# Mutating a nanobody against an IrrE-like protein

The target is an IrrE N-terminal-like domain-containing protein from Bacillales, possibly just one domain of it. The site is largely helical, with Trp13, Leu99 and Trp102 among charged residues such as Glu98, Arg105, Arg109 and Arg149, plus loop residues Met92, Ala95 and Phe96.

Target sequence: MKLSYTPTPLETWISHFYKQLGIKTPEELDEHRIARSLGIHLFYKEIPSMAYEFGRFKSITIDKRLPSLVQREHFYHELCHILRHSGRQLMMPAAFRELQEWDARNFTRYAALPLHMLKNYDYKQPEILDILSEQFKVTPELCSDRLLRIKSKLSCNPIRFIS

Starting nanobody: QVQLQESGGGLVQAGGSLRLSCAASGSSFSFNAMGWYRQAPGKQRELVAHSFDDGDTSYADSVKGRFTISRDNAKNTVYLQMNSLKPEDTAVYYCNAARFDPPFGIDLYWGQGTQVTVSS

Computed backbone of the complex, before any changes:
């Protein structure tokens, strides 16, 4: 029997999104570059991280009291709100906020650790989480969560039998 | 076109159990989330539980440990097992399904609701 990973639609979209921005390697995942390319104003302040949009003005504020790796995760989280939850989605009743936050957590995993950049690592080595954390500049916990969810999908993918 | 059909509501004594079901039809796609919301008279609709297509679940604090959400993807159906029911669980329970479609936001679909009444 053979198991394979099929990218989700969001993973495919993110790879295309990065390609359009010329972002191909982990070193090119730079929040200042991404924000500039999208016309998003990026701030670091001693307040909770947030996304803001009014008319054509868009901003992300990152809580600078957080460790640097966590600040990077907050960038992707708020970026999701700008890209996917703005406009009509901001008018949704508060009861649906959990769905938006789940989507932002999911987006963070995929955008911080894009599938097309994960292909050439040795996942058997004991240092793999530290290597990914250093390369992608996010926490080892996020790296572990990403890998666990990829592995789980490999185990859950249907195995096709030709009879 | 998408239709969500709830079942399993009713009247139950405090401490009892109910199992709600919601079957989705009329969709050519899978949902990223299915779940349950509830609305008591004079109150805002509130989240009860979500089941996500990655295996994650979430629960309102007021139901953690008592309610369990599950999915049967083959039947496109979500279930809510409600144990240790309390009078404050009395509400209309609404099935919800969500699709997260790039680059668009979140599409929401709703059932008509099923009454759950918990008596003392």
């Amino acid at each position: 029997m053979k198991l394979s990973y099929t990218p989700t639609p969001l993973e495919t979209w993110i790879s295309h999104f990065y390609k359009q921005l010329g972002i191909k390697t982990p070193e090119e995942l730079d929040e200042h570059r991404i924000a500039r390319s999208l016309g998003i104003h990026l701030f670091y302040k001693e307040i909770p991280s947030m996304a803001y949009e009014f008319g054509r003005f868009k901003s992300i504020t990152i809580d600078k009291r957080l460790p640097s790796l966590v600040q990077r995760e907050h960038f992707y989280h708020e970026l999701c709100h700008i890209l996917r939850h703005s406009g009509r989605q901001l008018m949704m009743p508060a009861a649906f906020r959990e769905l938006q936050e789940w989507d932002a957590r999911n987006f963070t995993r995929y955008a911080a650790l894009p599938l097309h950049m994960l292909k050439n690592y040795d996942y058997k080595q004991p240092e793999i989480l530290d290597i990914l954390s250093e390369q992608f500049k996010v926490t080892p916990e996020l790296c572990s969560d990403r890998l666990l969810r990829i592995k789980s999908k490999l185990s859950c993918n249907p195995i096709r039998f030709i009879s | 076109q998408v239709q969500l059909q709830e079942s399993g509501g009713g009247l139950v004594q405090a401490g009892g159990s109910l199992r709600l079901s919601c079957a989705a039809s009329g969709s050519s796609f899978s949902f990223n989330a299915m779940g349950w919301y509830r609305q008591a008279p004079g109150k805002q609709r509130e989240l009860v539980a979500h089941s996500f297509d990655d295996g994650d679940t979430s629960y309102a604090d007021s139901v953690k440990g008592r309610f369990t959400i599950s999915r049967d993807n083959a039947k496109n159906t979500v279930y809510l097992q409600m144990n240790s029911l309390k009078p404050e669980d009395t509400a209309v329970y609404y099935c919800n399904a969500a699709r997260f479609d790039p680059p668009f936001g979140i599409d929401l679909y709703w059932g008509q609701g099923t009454q759950v009444t918990v008596s003392s």

All structures and outcomes here are computed, and none has been checked by experiment. Numbering is sequential along each chain, with no antibody scheme, and residues are the nanobody's unless marked as the target's. Each step is compared with the parent sequence, the best design so far.

## Step 1: Asp56Phe/Phe100Leu

Should this variant bind worse than the parent sequence?

Result: Yes, far worse by prediction, with no reliable pose. In the parent, CDR2's Asp56 forms a salt bridge with target Arg149, and CDR3's Phe100 rests on target Leu99, Trp102 and Asp103. Phenylalanine cannot keep that bridge, but either mutation could be responsible.

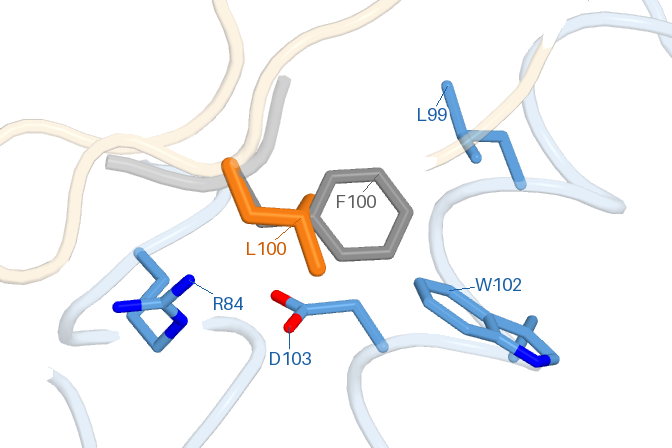
Phe100Leu near target Arg84, Leu99, Trp102 and Asp103, with the old side chain gray, the new one orange and target residues blue. Only one of the repeated predictions is pictured each time, with dashes for its possible hydrogen bonds; the text counts only contacts that most of the models share.

## Step 2: Ala33Ile/Gly105Lys

Does this pair improve binding, or is it a liability?

Result: It's a large predicted liability, leaving the pose uncertain. Ala33 in CDR1 grazes target Leu99, while Gly105 in CDR3 brushes target Arg84 and Gln89. Both replacements add bulk, so crowding is one possible cause.

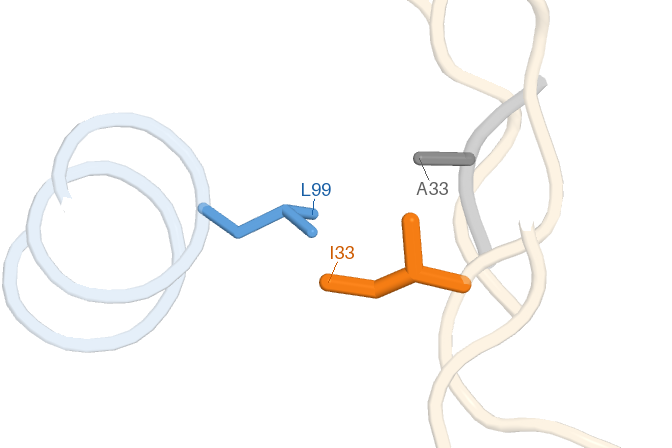
Ala33Ile beside target Leu99.

## Step 3: His50Tyr/Asp56Glu

Would these CDR2 mutations tighten or loosen the grip?

Result: Tighten it, the prediction says. Tyr50 lies against target Leu99, as histidine did. Where Asp56 paired with target Arg149, the longer Glu56 reaches target Arg105 and leans on target Trp102. Asn32 and Asp54 also gain contacts with that tryptophan, and Ala98 with target Leu99. The pair is carried forward.

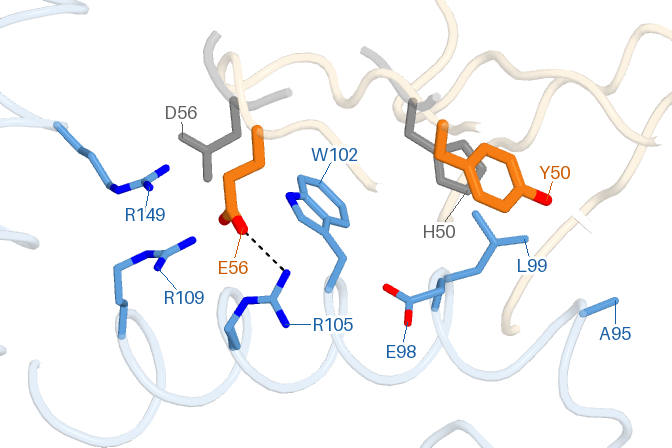
His50Tyr/Asp56Glu with target Leu99, Trp102, Arg105 and Arg149.

## Step 4: Phe52Leu

Is this variant expected to bind worse than its parent?

Result: Yes, much worse, and no convincing pose emerges. Phe52 in CDR2 covers target Leu99 and Trp102. Leucine is hydrophobic too, so the ring's size and flat shape probably matter.

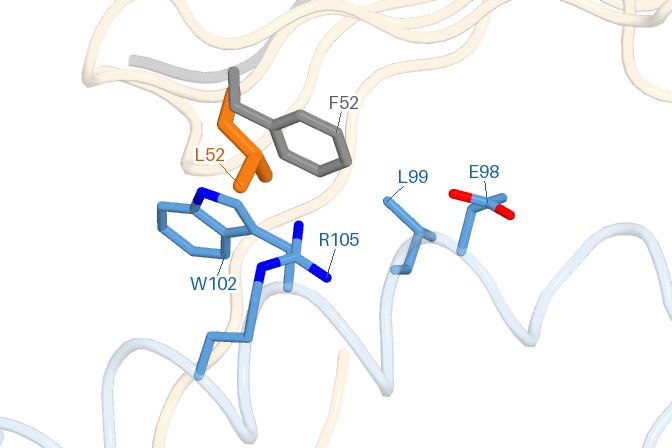
Phe52Leu, overlaid on the parent's pose, near target Leu99 and Trp102.

## Step 5: Ala33Arg/Asp54Ile

Do these mutations help binding or hurt it?

Result: They hurt the prediction badly, and the nanobody cannot be placed with confidence. Asp54 in CDR2 hydrogen-bonds to target Trp102 and pairs with target Arg109 and Arg149. Isoleucine can do neither, while Arg33 may crowd target Leu99.

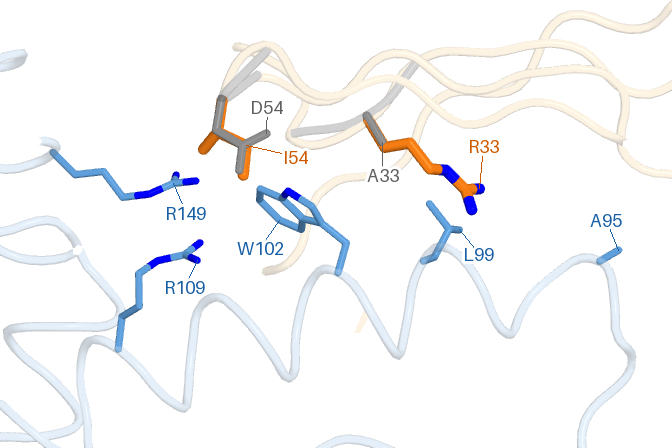
Ala33Arg/Asp54Ile, overlaid on the parent's pose, with target Leu99, Trp102, Arg109 and Arg149.

## Step 6: Ala98Met

Would methionine here strengthen or weaken the hold?

Result: Weaken it sharply, by prediction, with no dependable pose. Ala98, at the base of CDR3, already sits against target Leu99. There is probably no room for a longer side chain.

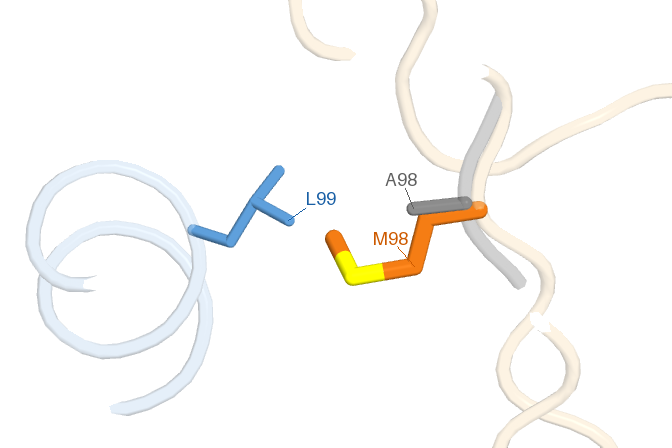
Ala98Met, overlaid on the parent's pose, beside target Leu99.

## Step 7: Phe100Leu

Should this mutation on its own bind worse than the parent?

Result: No, it is predicted to bind better, and joins the parent sequence. Leu100 keeps phenylalanine's contacts with target Leu99, Trp102 and Asp103, while Ile106 eases off target Leu99. The contacts don't explain the gain. Suspicion for step 1 now falls on Asp56Phe, although the background differs.

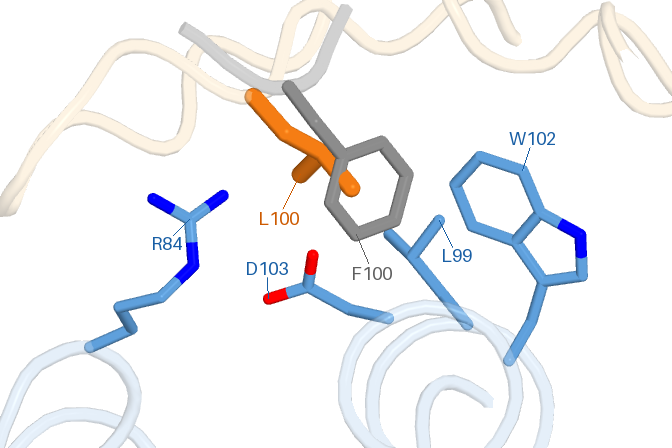
Phe100Leu with target Arg84, Leu99, Trp102 and Asp103.

## Step 8: Glu56Gly

Is glycine here an improvement or a liability?

Result: A large predicted liability. In this parent, Glu56 lies on target Trp102 and bridges both target Arg105 and Arg149. Glycine keeps none of this, and Phe52 and Leu100 slip off target Leu99. The glutamate appears to steady its neighbors as well.

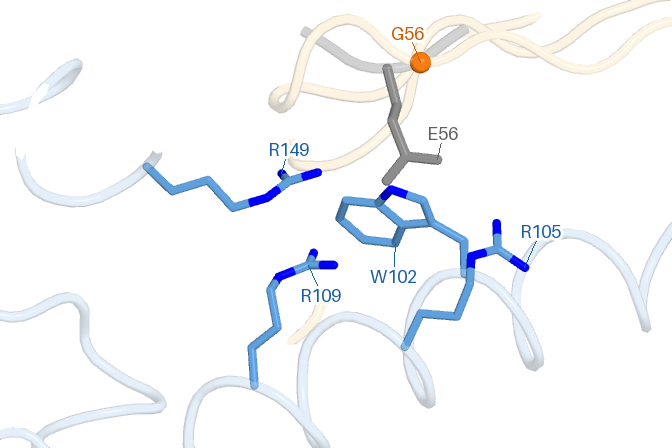
Glu56Gly with target Trp102, Arg105, Arg109 and Arg149.

## Step 9: Ser58Lys/Gly105Thr

Would this pair tighten or loosen the grip?

Result: Likely neither; predicted binding is about the same, so the parent stays. In CDR2, Ser58's hydrogen bond to target Glu98 becomes a lysine salt bridge, and Thr105 only skims target Gln89. Trading one polar contact for another may gain little.

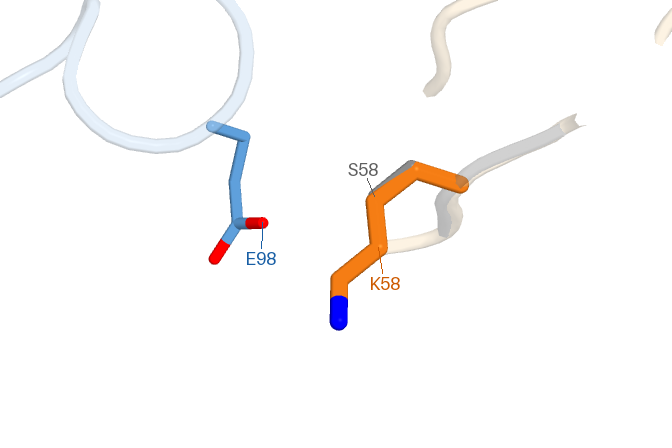
Ser58Lys beside target Glu98.

## Step 10: Phe52Tyr/Pro103Arg

Should we expect worse binding than the parent's?

Result: Yes, it is modelled as worse. Tyr52 still covers target Leu99 and Trp102. In CDR3, Pro103 lay against target Trp13 with a backbone hydrogen bond to target Arg84, whereas arginine just grazes the tryptophan. Pro102 also leaves target Leu10. Losing proline's rigidity is the likelier cause, though it isn't tested alone.

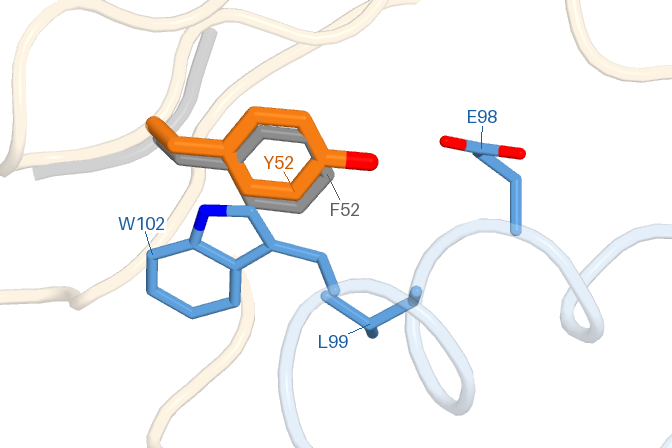
Phe52Tyr with target Glu98, Leu99 and Trp102.

## Step 11: Ala33Arg/Leu108Tyr

Does this combination improve binding or set it back?

Result: It's a major predicted setback. CDR3's Tyr108 keeps leucine's contact with target Phe96, and Arg33 reaches target Leu99 and the backbone of target Ala95. But the pose shifts, pulling framework Tyr37 and Leu47 off target Ala95 and Glu98, respectively. Arginine may be displacing the framework.

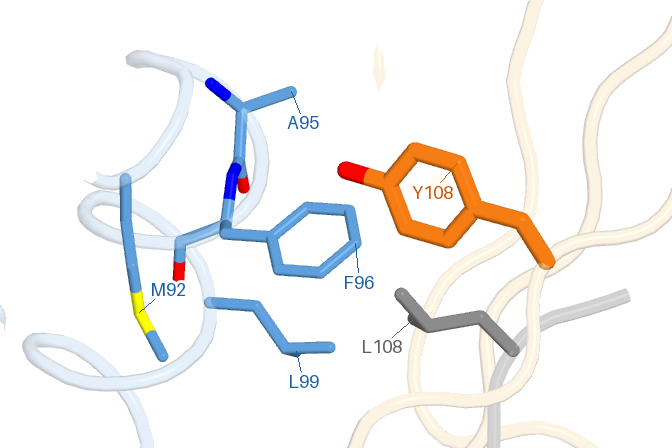
Leu108Tyr near target Met92, Ala95 and Phe96.

## Step 12: Glu56Asp/Phe104Leu

Would these smaller side chains firm up or loosen the hold?

Result: Loosen it, according to the prediction. Asp56 keeps the charge but loses the bridges to target Arg105 and Arg149, and only brushes target Trp102. In CDR3, Leu104 gives up phenylalanine's contact with target Leu83. Both may simply fall short.

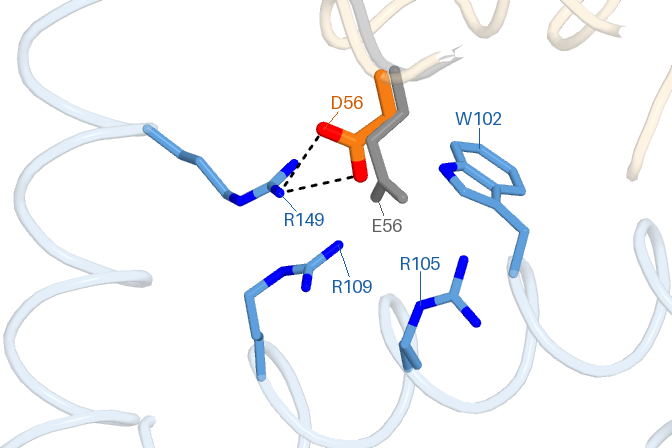
Glu56Asp with target Trp102, Arg105, Arg109 and Arg149.

## Step 13: Asp54Met/Glu56Ile

Should this variant bind worse than the parent?

Result: Yes, far worse in the prediction. Met54 settles against target Leu148 and Arg149, and Ile56 against target Trp102. However, the bridges both acids made to target Arg105, Arg109 and Arg149 vanish. Hydrophobic contact seems a poor substitute on this positive patch.

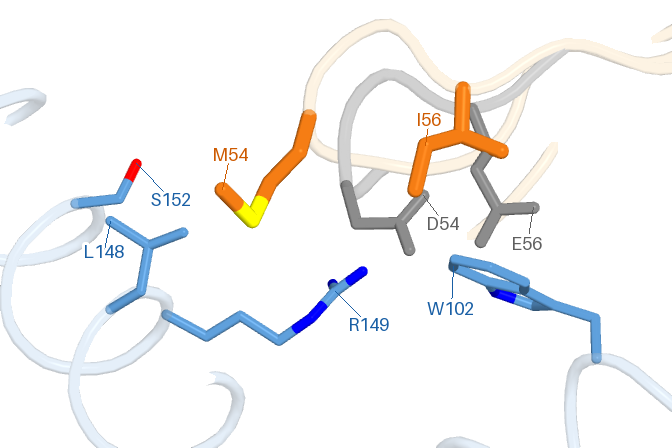
Asp54Met/Glu56Ile near target Trp102, Leu148 and Arg149, with the old binder overlaid on the new pose.

## Step 14: Asp53Tyr/Asp54Pro

Is this CDR2 pair an asset or a liability?

Result: A predicted liability. Tyr53 grazes target Trp102, as aspartate did, and also target Lys153. Pro54 loses the hydrogen bond to target Trp102 and the bridges to target Arg109 and Arg149. Removing two acids near these arginines plausibly explains the drop.

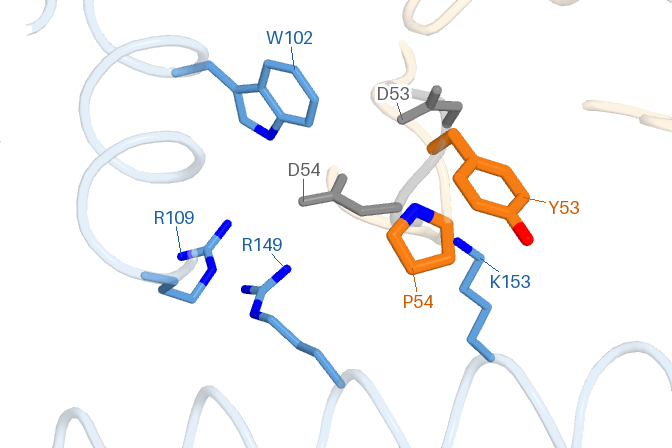
Asp53Tyr/Asp54Pro with target Trp102, Arg109, Arg149 and Lys153.

## Step 15: Arg99Asn/Gly105Thr

Would these CDR3 mutations tighten or loosen the grip?

Result: They are predicted to tighten it, and both are kept. Neither Arg99 nor Asn99 holds a lasting contact, and position 105 merely goes from brushing target Arg88 to brushing target Arg84. Elsewhere, Phe104 meets target Trp13, Leu100 gains a backbone hydrogen bond to target Arg84, and Asp54 leans on target Arg149. The benefit may be indirect, through loop shape or reduced positive charge.

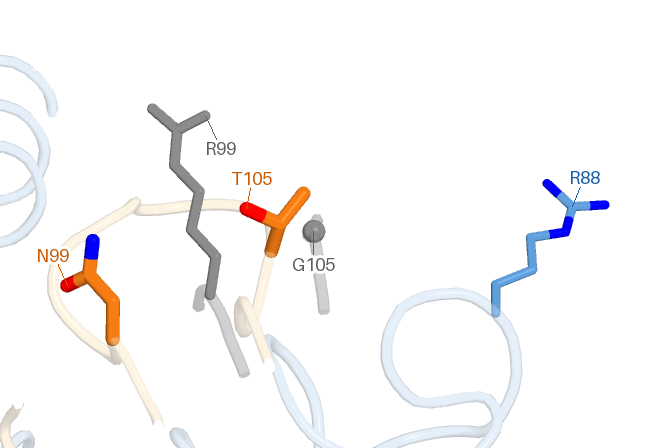
Arg99Asn/Gly105Thr with target Arg88.

## Step 16: Gly26Ser/Leu100Asn

Is this variant expected to bind worse than its parent?

Result: Yes, much worse. Position 26 in CDR1 has no stable contact either way. Asn100 keeps the backbone bond to target Arg84 and hydrogen-bonds to target Asp103, but loses leucine's snug fit against target Leu99 and Trp102. That lost hydrophobic contact is the probable cause.

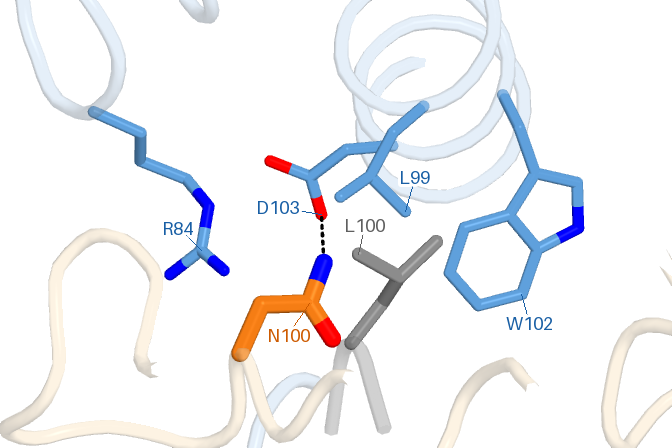
Leu100Asn with target Arg84, Leu99, Trp102 and Asp103.

## Step 17: Thr105Asp/Ile106Pro

Does this CDR3 pair help binding or hurt it?

Result: It hurts predicted binding. Position 105 trades a glancing contact with target Arg84 for one with target Arg88. Ile106 skimmed target Arg84, His85, Leu99 and Asp103, whereas proline skims only target Met92. Phe104 leaves target Trp13, suggesting a disturbed loop.

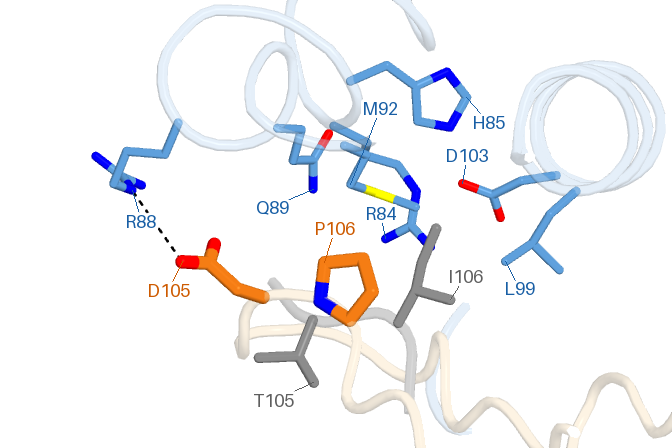
Thr105Asp/Ile106Pro near target Arg84, His85, Arg88 and Met92.

## The resulting design

The best design comes from step 15 and carries His50Tyr/Asp56Glu/Arg99Asn/Phe100Leu/Gly105Thr. It is predicted to bind far better than the starting nanobody, with a confidently modelled interface.

Final sequence: QVQLQESGGGLVQAGGSLRLSCAASGSSFSFNAMGWYRQAPGKQRELVAYSFDDGETSYADSVKGRFTISRDNAKNTVYLQMNSLKPEDTAVYYCNAANLDPPFTIDLYWGQGTQVTVSS

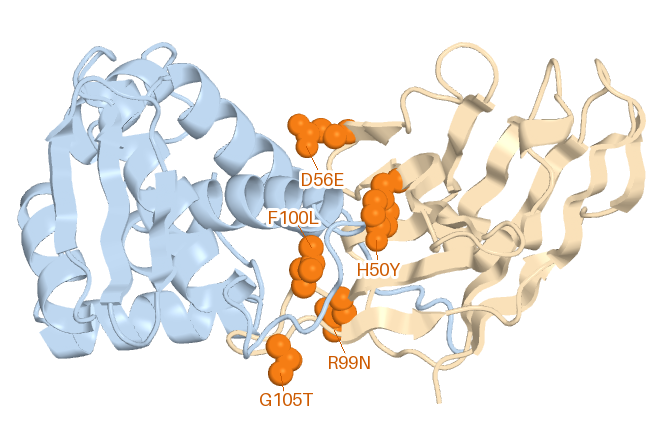
The final complex, with the target pale blue, the nanobody pale orange and side chains that differ from the start as orange spheres.

## What this target wants

The predictions favor a closely fitted hydrophobic center over target Leu99 and Trp102: Tyr50, an aromatic ring at 52, a small Ala98 and leucine at 100. Beside it, they favor acids facing target Arg105, Arg109 and Arg149, especially Asp54 and the longer Glu56.

In the best model, Pro103 and Phe104 cover target Trp13, and CDR3's backbone hydrogen-bonds to target Arg84. Tyr37, Leu108 and Trp110 gather around target Phe96.

The predictions argue against removing the CDR2 acids, shrinking 52 or enlarging 98. They also disfavor bulk at 33, a polar residue at 100, and moving prolines into 106 or out of 103, though those changes were only tried alongside other mutations.